# Tuning a minibinder against an IstB-like protein

The starting design is a 64-residue, three-helix minibinder whose middle helix lies along a largely helical surface of its target, an IstB-like ATP-binding domain-containing protein from Rhodobacterales. Every structure and binding outcome here comes from computation rather than experiment.

Target sequence: MQIHTVIELARELRLSGLADALELEVKHPDQDDLPFTERLGHLFLAEKEKRHDAMLARLFKDAKLKLDAAPEELNLTKARGFEPSHMRELLKCSWVKHGWNVLISGETGTGKTWLGCCIATAAVRQAVKSKYYRVDDLLYEMALMRADGELLKFKAKLAKYNLLILDDFGVTPMAQQGKSDLLEIMDDRVGSKSTIFIGQRPYNDWHSFIDDPIIADAVMDRLSSNRYHIKLTGQSRRKKEASLDDLR

Starting binder: SSKKIEKLISKIAESGAEYQRAIDSGDFEDELKAMKALDKDMKSLVEFLAKNGDKDAKEFLKKF

The two are predicted to dock like this:
């Protein structure tokens, strides 16, 4: 069997990582001093790595995170409203398996979105199917889907995400249907799926912002039952990118 | 033996096809399961060949 025939067969079987690695070995034949079985093992590892990287690329593309926030760039300091040990636990993403939530509160410009995307990046790197929305955009999409008769299909799509990042809560007053839709999303997720919920108001203002005591009680109960709460403080200057530099 | 190698290759072909179907379906949980199954089947072949030497490895290439 000629080596180029094997390469073609590997591509036909959708083993492109193995095929690419084998083509590289043909270009560098003096690296063939290893036993055949060890070389075959390396080819399978190359295939495994390529498939894993392709999967992560698809997960990142689908997540549509607002910011490119690498966990390696995170500056851990207690003065910023979180403890390093809690942050290391959040970046392990074990809490996602248990359906715990992460609540991020603080004033505009303290880096809440960056931190939420940072945690989400760590989760996606661990093959957690994740999706980012601004709260207002999500509620608007649900309203459109309801009008088109597609709401059930849209909710089934949302249910596939083990991690949702809901950003910019507390900016736009909520329509009554939006309040009910937010509750329904939280209720569908409690106990099984995780949400990073990012608010633009102090945490103590979230209940009153919903402006419906019954719905607010229910939403806050579902967000708070099992969660980490990160209250970002610090030098919010609103004068540019100071919050991103403060996190780095 | 040649029979064992053929069985291991057949398992890889089956799990490879299932992995592609899982990607095409869009069900990520199925994709993860199928990817792990394919990884396991490829590893099983390498472990068998390593235990049984180069002759069995050459026969593997003829059937792949």
């Amino acid at each position: 069997m000629q080596i180029h025939t094997v390469i073609e067969l590997a591509r036909e079987l959708r083993l492109s990582g193995l095929a690419d690695a084998l083509e590289l070995e043909v270009k560098h034949p003096d690296q063939d001093d290893l036993p055949f079985t060890e070389r075959l093992g390396h080819l399978f590892l190359a295939e495994k790595e390529k498939r894993h990287d392709a999967m992560l690329a698809r997960l990142f593309k689908d997540a549509k995170l607002k910011l490119d926030a690498a966990p390696e760039e995170l500056n851990l300091t207690k003065a910023r409203g979180f403890e390093p040990s809690h942050m290391r636990e959040l970046l392990k993403c074990s809490w996602v398996k248990h359906g715990w939530n992460v609540l991020i509160s603080g004033e505009t410009g303290t880096g809440k979105t960056w931190l939420g995307c940072c945690i989400a990046t760590a989760a996606v790197r661990q093959a957690v199917k994740s999706k980012y929305y601004r709260v207002d955009d999500l509620l608007y999409e649900m309203a459109l889907m309801r009008a088109d008769g597609e709401l059930l299909k849209f909710k089934a799509k949302l249910a596939k995400y083990n991690l949702l990042i809901l950003d910019d809560f507390g900016v736009t007053p909520m329509a009554q249907q939006g309040k009910s839709d937010l509750l329904e999303i939280m209720d569908d997720r409690v106990g099984s799926k995780s949400t990073i919920f990012i608010g633009q108001r102090p945490y103590n203002d979230w209940h009153s912002f919903i402006d419906d005591p019954i719905i607010a009680d229910a939403v806050m109960d579902r967000l708070s039952s099992n969660r980490y709460h990160i209250k970002l403080t610090g030098q919010s200057r609103r004068k540019k990118e100071a919050s991103l530099d403060d996190l780095r | 033996s040649s029979k064992k190698i053929e069985k291991l290759i057949s398992k890889i072909a089956e799990s490879g096809a299932e992995y592609q179907r899982a990607i095409d379906s869009g069900d990520f949980e199925d994709e993860l399961k199928a990817m792990k199954a394919l990884d396991k089947d490829m590893k099983s072949l390498v472990e068998f060949l390593a235990k049984n030497g180069d002759k069995d490895a050459k026969e593997f290439l003829k059937k792949f």

Residues belong to the binder unless marked as the target's. On helix 2, F28, L32 and M35 gather around target M55, E31 forms a salt bridge with target R58, and M42, L45 and V46 cover target F44. Helix 1 reaches target R14 and R51, while helix 3 rests on target F36 and L40.

Each candidate is made from, and compared with, the best design so far, called the parent.

## 1. I12K and L61Y

Introducing I12K and L61Y is predicted to lower binding. In the parent, I12 grazes target F44 and L61 rests on target F36. The candidate cannot be placed reliably. A charge beside an aromatic patch or a bulkier residue on helix 3 could be responsible. The parent stays.

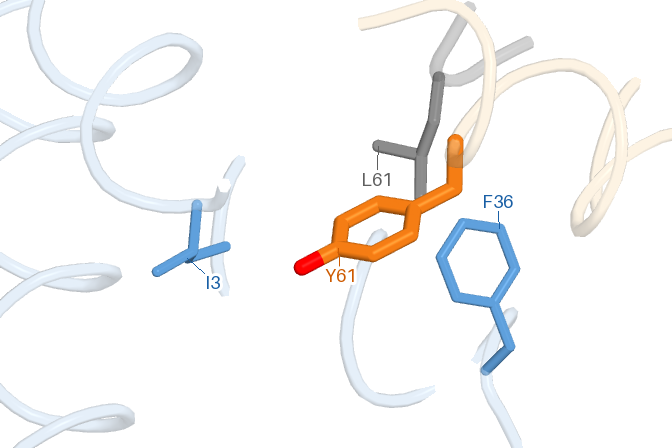
L61Y near target I3 and F36, with the old side chain gray, the new one orange and target residues blue. In every panel, a dashed line is a polar contact in that particular model; only those that persist from model to model count as bonds in the text.

## 2. E31N, M35L and D39N

Our calculations indicate that E31N, M35L and D39N strongly disfavor complex formation. The original residues meet target R58, M55 and K48, respectively. No trustworthy pose emerges, but removing two acids that face basic residues plausibly costs electrostatic attraction. None is kept.

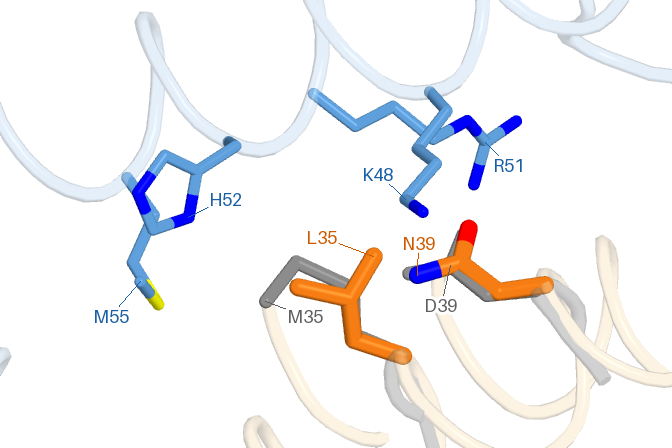
M35L and D39N with target K48, R51, H52 and M55.

## 3. E31Q, L32Y and F64I

Here's my read on E31Q, L32Y and F64I: probably a large loss in predicted affinity. Glutamine cannot reproduce E31's salt bridge. The other mutations alter residues lying against target M55 (L32) and target V6, A10 and L15 (F64). The new contacts are uncertain, and the candidate is dropped.

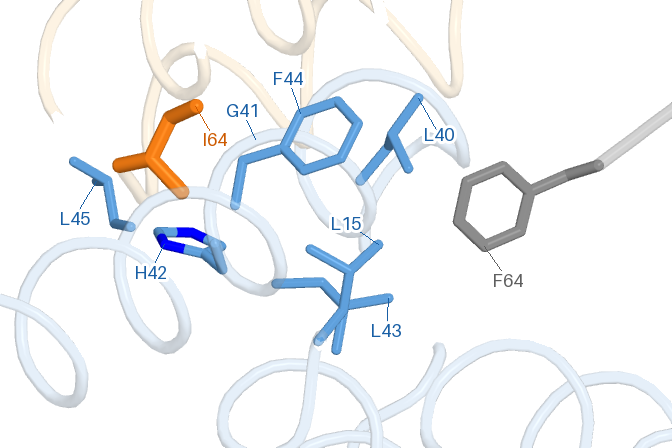
F64I laid onto the parent's pose, near target L15 and L40 through L45.

## 4. E31V and L49F

The E31V, L49F candidate's modelled binding is far weaker than the parent's, so it is discarded. L49 only brushes target T37 and L40, whereas E31 pairs with target R58. Losing that acid is again a suspect, though there is no dependable structure to check.

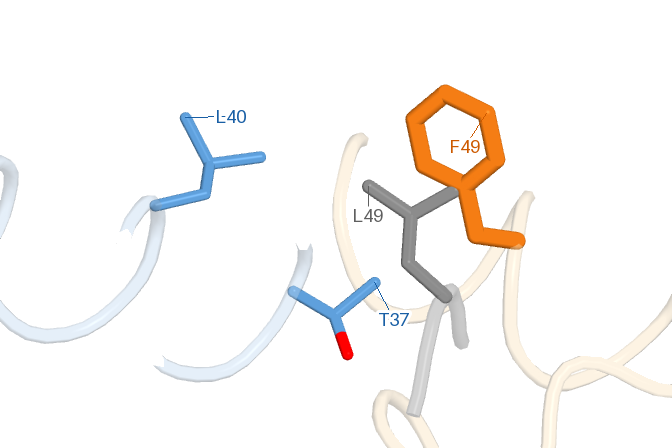
L49F beside target T37 and L40.

## 5. M35Q and A57G

The way I see it, M35Q with A57G is a non-event for predicted binding. Both loosen their contacts: Q35 skims target H52 and M55, and G57 skims target F36. The binder shifts and sheds packing elsewhere, so the contacts do not explain the even result. The parent remains.

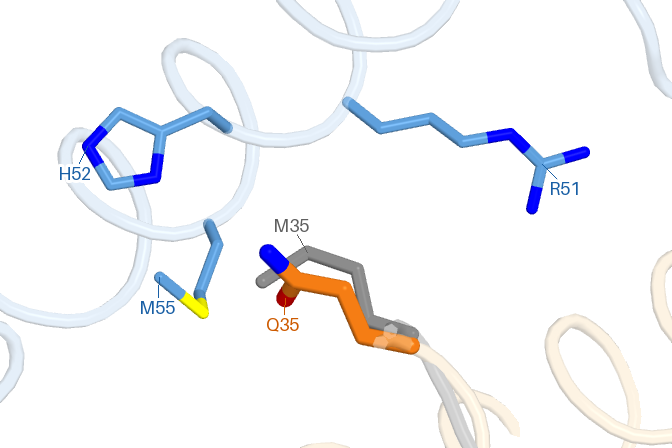
M35Q with target R51, H52 and M55.

## 6. F28H

Introducing F28H is predicted to raise binding. Histidine keeps phenylalanine's packing against target M55, L59 and K129 and adds a hydrogen bond to the backbone of target A127. A ring with polar nitrogens seems to suit this spot, where nonpolar side chains meet an accessible loop backbone.

The binder also shifts. Among other changes, I12 settles on target F44 and D27 pairs with target K160, while Q20 loses its hydrogen bond to target R14. This becomes the parent.

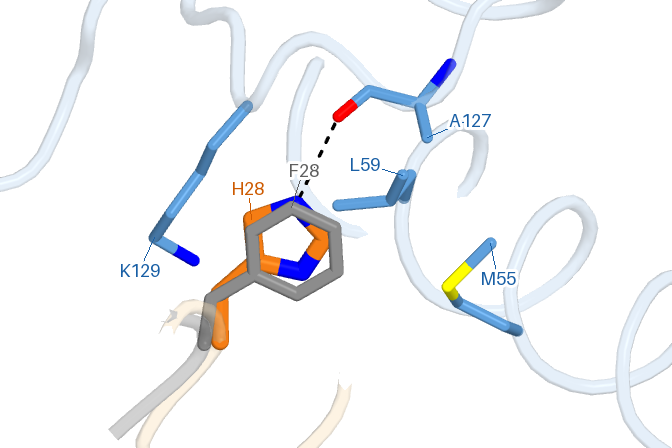
F28H among target M55, L59, A127 and K129.

## 7. L32M and L38F

Our calculations indicate that L32M with L38F disfavors complex formation. Both helix 2 residues extend their reach: M32 adds target A127 to M55, and F38 adds target E47 to R51. However, M35 leaves target R51 and V46 leaves target F44. Those losses may outweigh the local gains, and the pair is set aside.

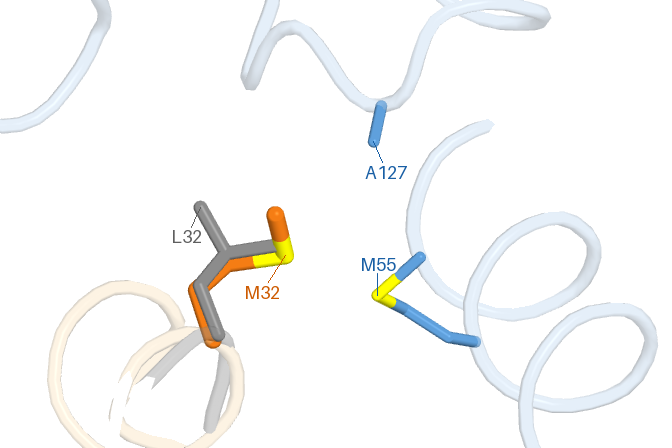
L32M with target M55 and A127.

## 8. E31A and K63F

Here's my read on E31A and K63F: probably a steep drop in computed affinity. The parent's E31 lies against target M55 and pairs with target R58, while K63 hardly reaches target H42. The candidate has no reliable pose and is dropped. Every E31 replacement has fared very poorly, although always alongside other mutations.

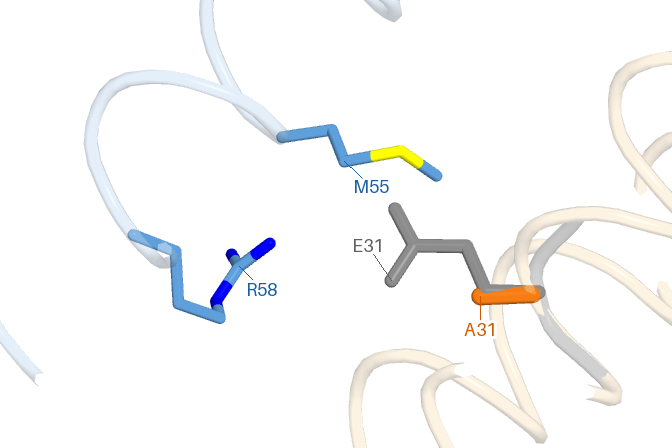
E31A with target M55 and R58.

## 9. F64E

The F64E candidate's predicted binding is weaker than the parent's. The terminal phenylalanine now only grazes target F44 and K48, and glutamate grazes just the lysine. D39 gains a salt bridge to target R51, but F60 leaves target H42. A charged end residue may unsettle nearby packing, so F64 stays.

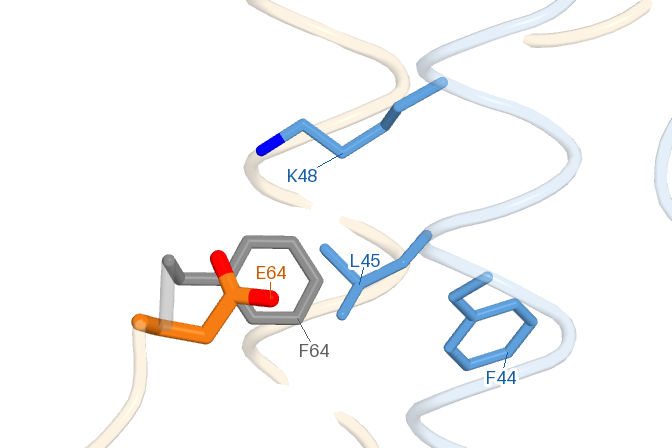
F64E near target F44, L45 and K48.

## 10. Y19D and E59R

The way I see it, Y19D with E59R is a gain for predicted binding. On helix 1, D19 replaces tyrosine's packing against target R51 with a salt bridge. On helix 3, E59 has no lasting partner, whereas R59 pairs with target E38. D39 also gains a salt bridge to target K48. Matching charges probably helps, though neither mutation can be credited alone. Both carry forward.

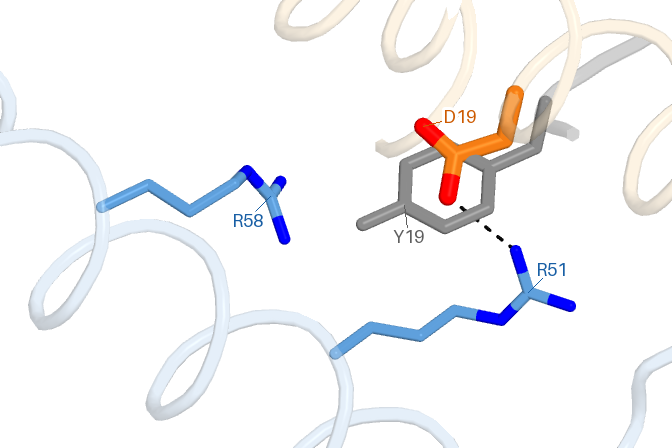
Y19D with target R51 and R58.

## 11. L45V

Introducing L45V is expected to leave binding intact. The shorter valine on helix 2 loses target L40 but still meets target F44, suggesting that the former contact is dispensable. The parent keeps its leucine.

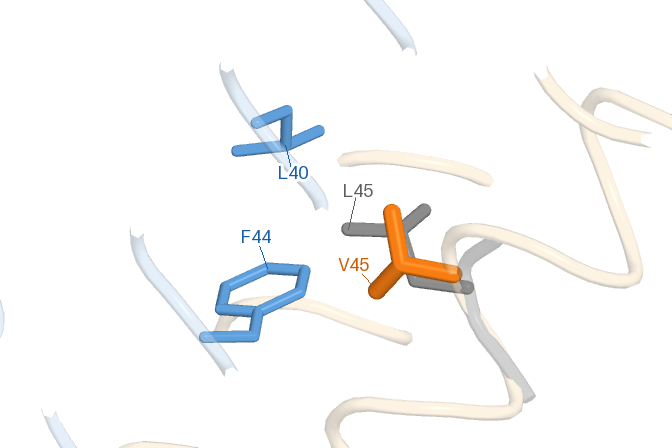
Binder L45V beside target L40 and F44.

## 12. I12T, L32M and F60W

Our calculations indicate that I12T, L32M and F60W strongly disfavor complex formation. The smaller, polar T12 gives up isoleucine's packing against target L15 and F44. M32 again adds target A127, and W60 retains target G41, H42 and L45. Lost hydrophobic contact at position 12 is a plausible cause, but the other mutations are not cleared. The parent stands.

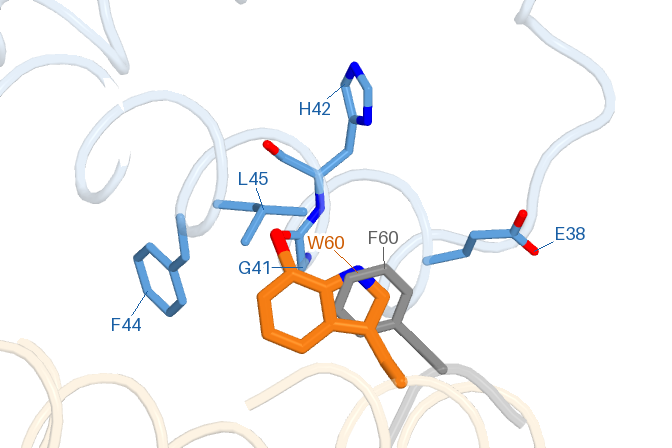
F60W with target E38, G41, H42, F44 and L45.

## 13. G16S and Q20N

Here's my read on G16S and Q20N: probably a gain in modelled affinity. G16 scarcely contacts target R51, whereas serine hydrogen-bonds to it. N20 does too, while preserving glutamine's packing against target R14, which gains a salt bridge from D24. Short polar side chains on helix 1 appear to suit these arginines. This is the new parent.

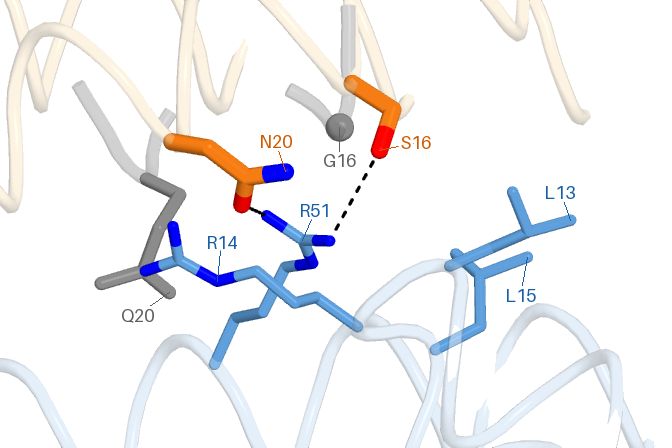
G16S and Q20N with target L13, R14, L15 and R51.

## 14. L38F, D39N and F60I

The L38F, D39N, F60I candidate's computed binding is stronger than the parent's. F60 only brushes target F36 in this parent, but I60 nestles against target E38, G41, H42 and L45. F38 adds target E47 to R51. N39 stays against target K48 without the salt bridge, and N20 loses its hydrogen bond to target R51.

Broader packing may repay those polar losses. All three carry forward, although L38F and D39N each appear in an earlier losing combination.

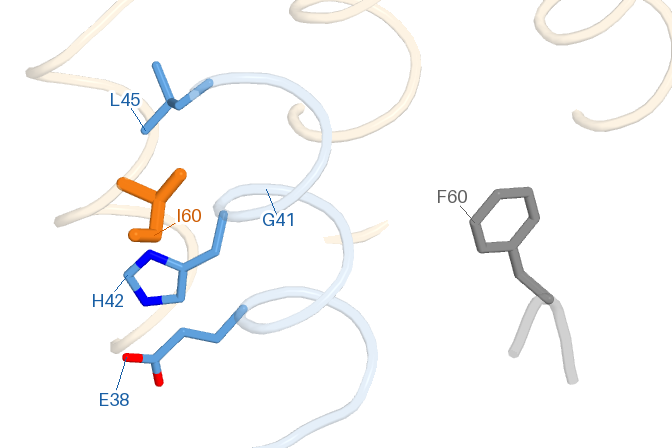
F60I with target E38, G41, H42 and L45, the old binder laid onto the new pose.

## 15. L49F

The way I see it, L49F is a gain for predicted binding. Leucine and phenylalanine both rest on target T37, so the larger ring may act by reseating helix 3. A57 gains a backbone hydrogen bond to target T37 and F64 reaches target G41, while D54 leaves target P35 and F64 loses a backbone hydrogen bond to target K48.

L49F is kept. This casts more suspicion on E31V in candidate 4, although the parent differs.

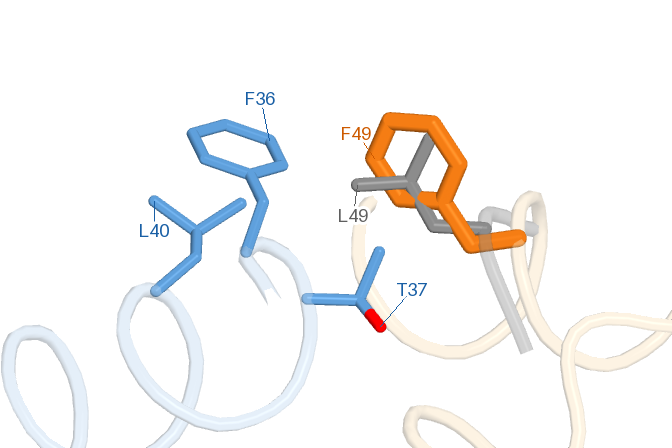
L49F with target F36, T37 and L40.

## 16. D56A

Introducing D56A is predicted to leave binding about the same. Alanine on helix 3 keeps the contact with target P35 and removes a negative charge near target E38. Perhaps that repulsion matters little because R59 already pairs with the glutamate. D56 stays.

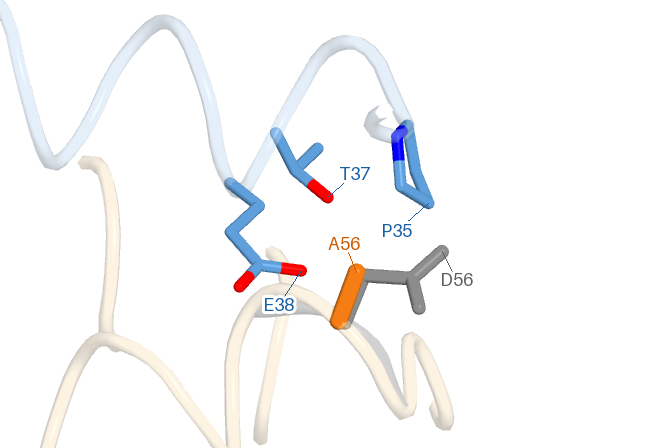
D56A with target P35, T37 and E38.

## The final design and what this target wants

Candidate 15 is the best overall, with a confidently modelled interface and far better predicted binding than the start. It carries G16S, Y19D, Q20N, F28H, L38F, D39N, L49F, E59R and F60I.

Final binder: SSKKIEKLISKIAESSAEDNRAIDSGDHEDELKAMKAFNKDMKSLVEFFAKNGDKDAKRILKKF

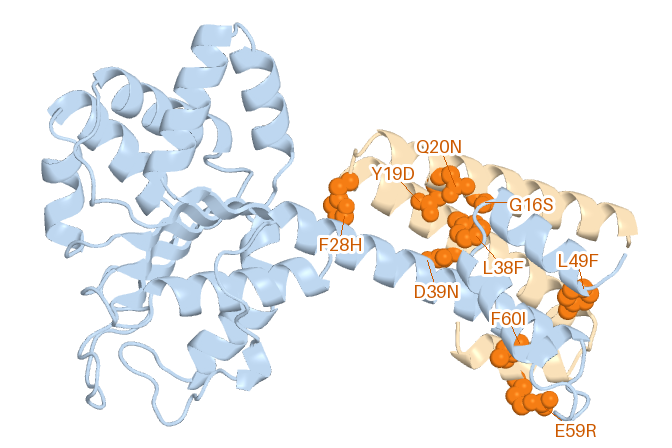
The final complex, with the target pale blue, the binder pale orange and side chains that differ from the start as orange spheres.

The predictions favor a hydrophobic center: I12, M42, L45, V46 and F64 around target F44, and L32 and M35 against target M55. Single mutations support a hydrogen-bonding ring at position 28 and phenylalanine at 49, and show that valine is tolerated at 45. Support for F38 and I60 comes only from a combination.

Around that center, they favor complementary polar groups: acids at 19, 24, 27 and 31 facing target R51, R14, K160 and R58, short polar residues at 16 and 20, and arginine at 59 facing target E38. Not every salt bridge seems essential, since D39's is lost in an improved candidate.

They argue against glutamate at 64 and, on evidence from combined mutations only, against polar residues at 12, methionine or tyrosine at 32 and, most consistently, giving up E31.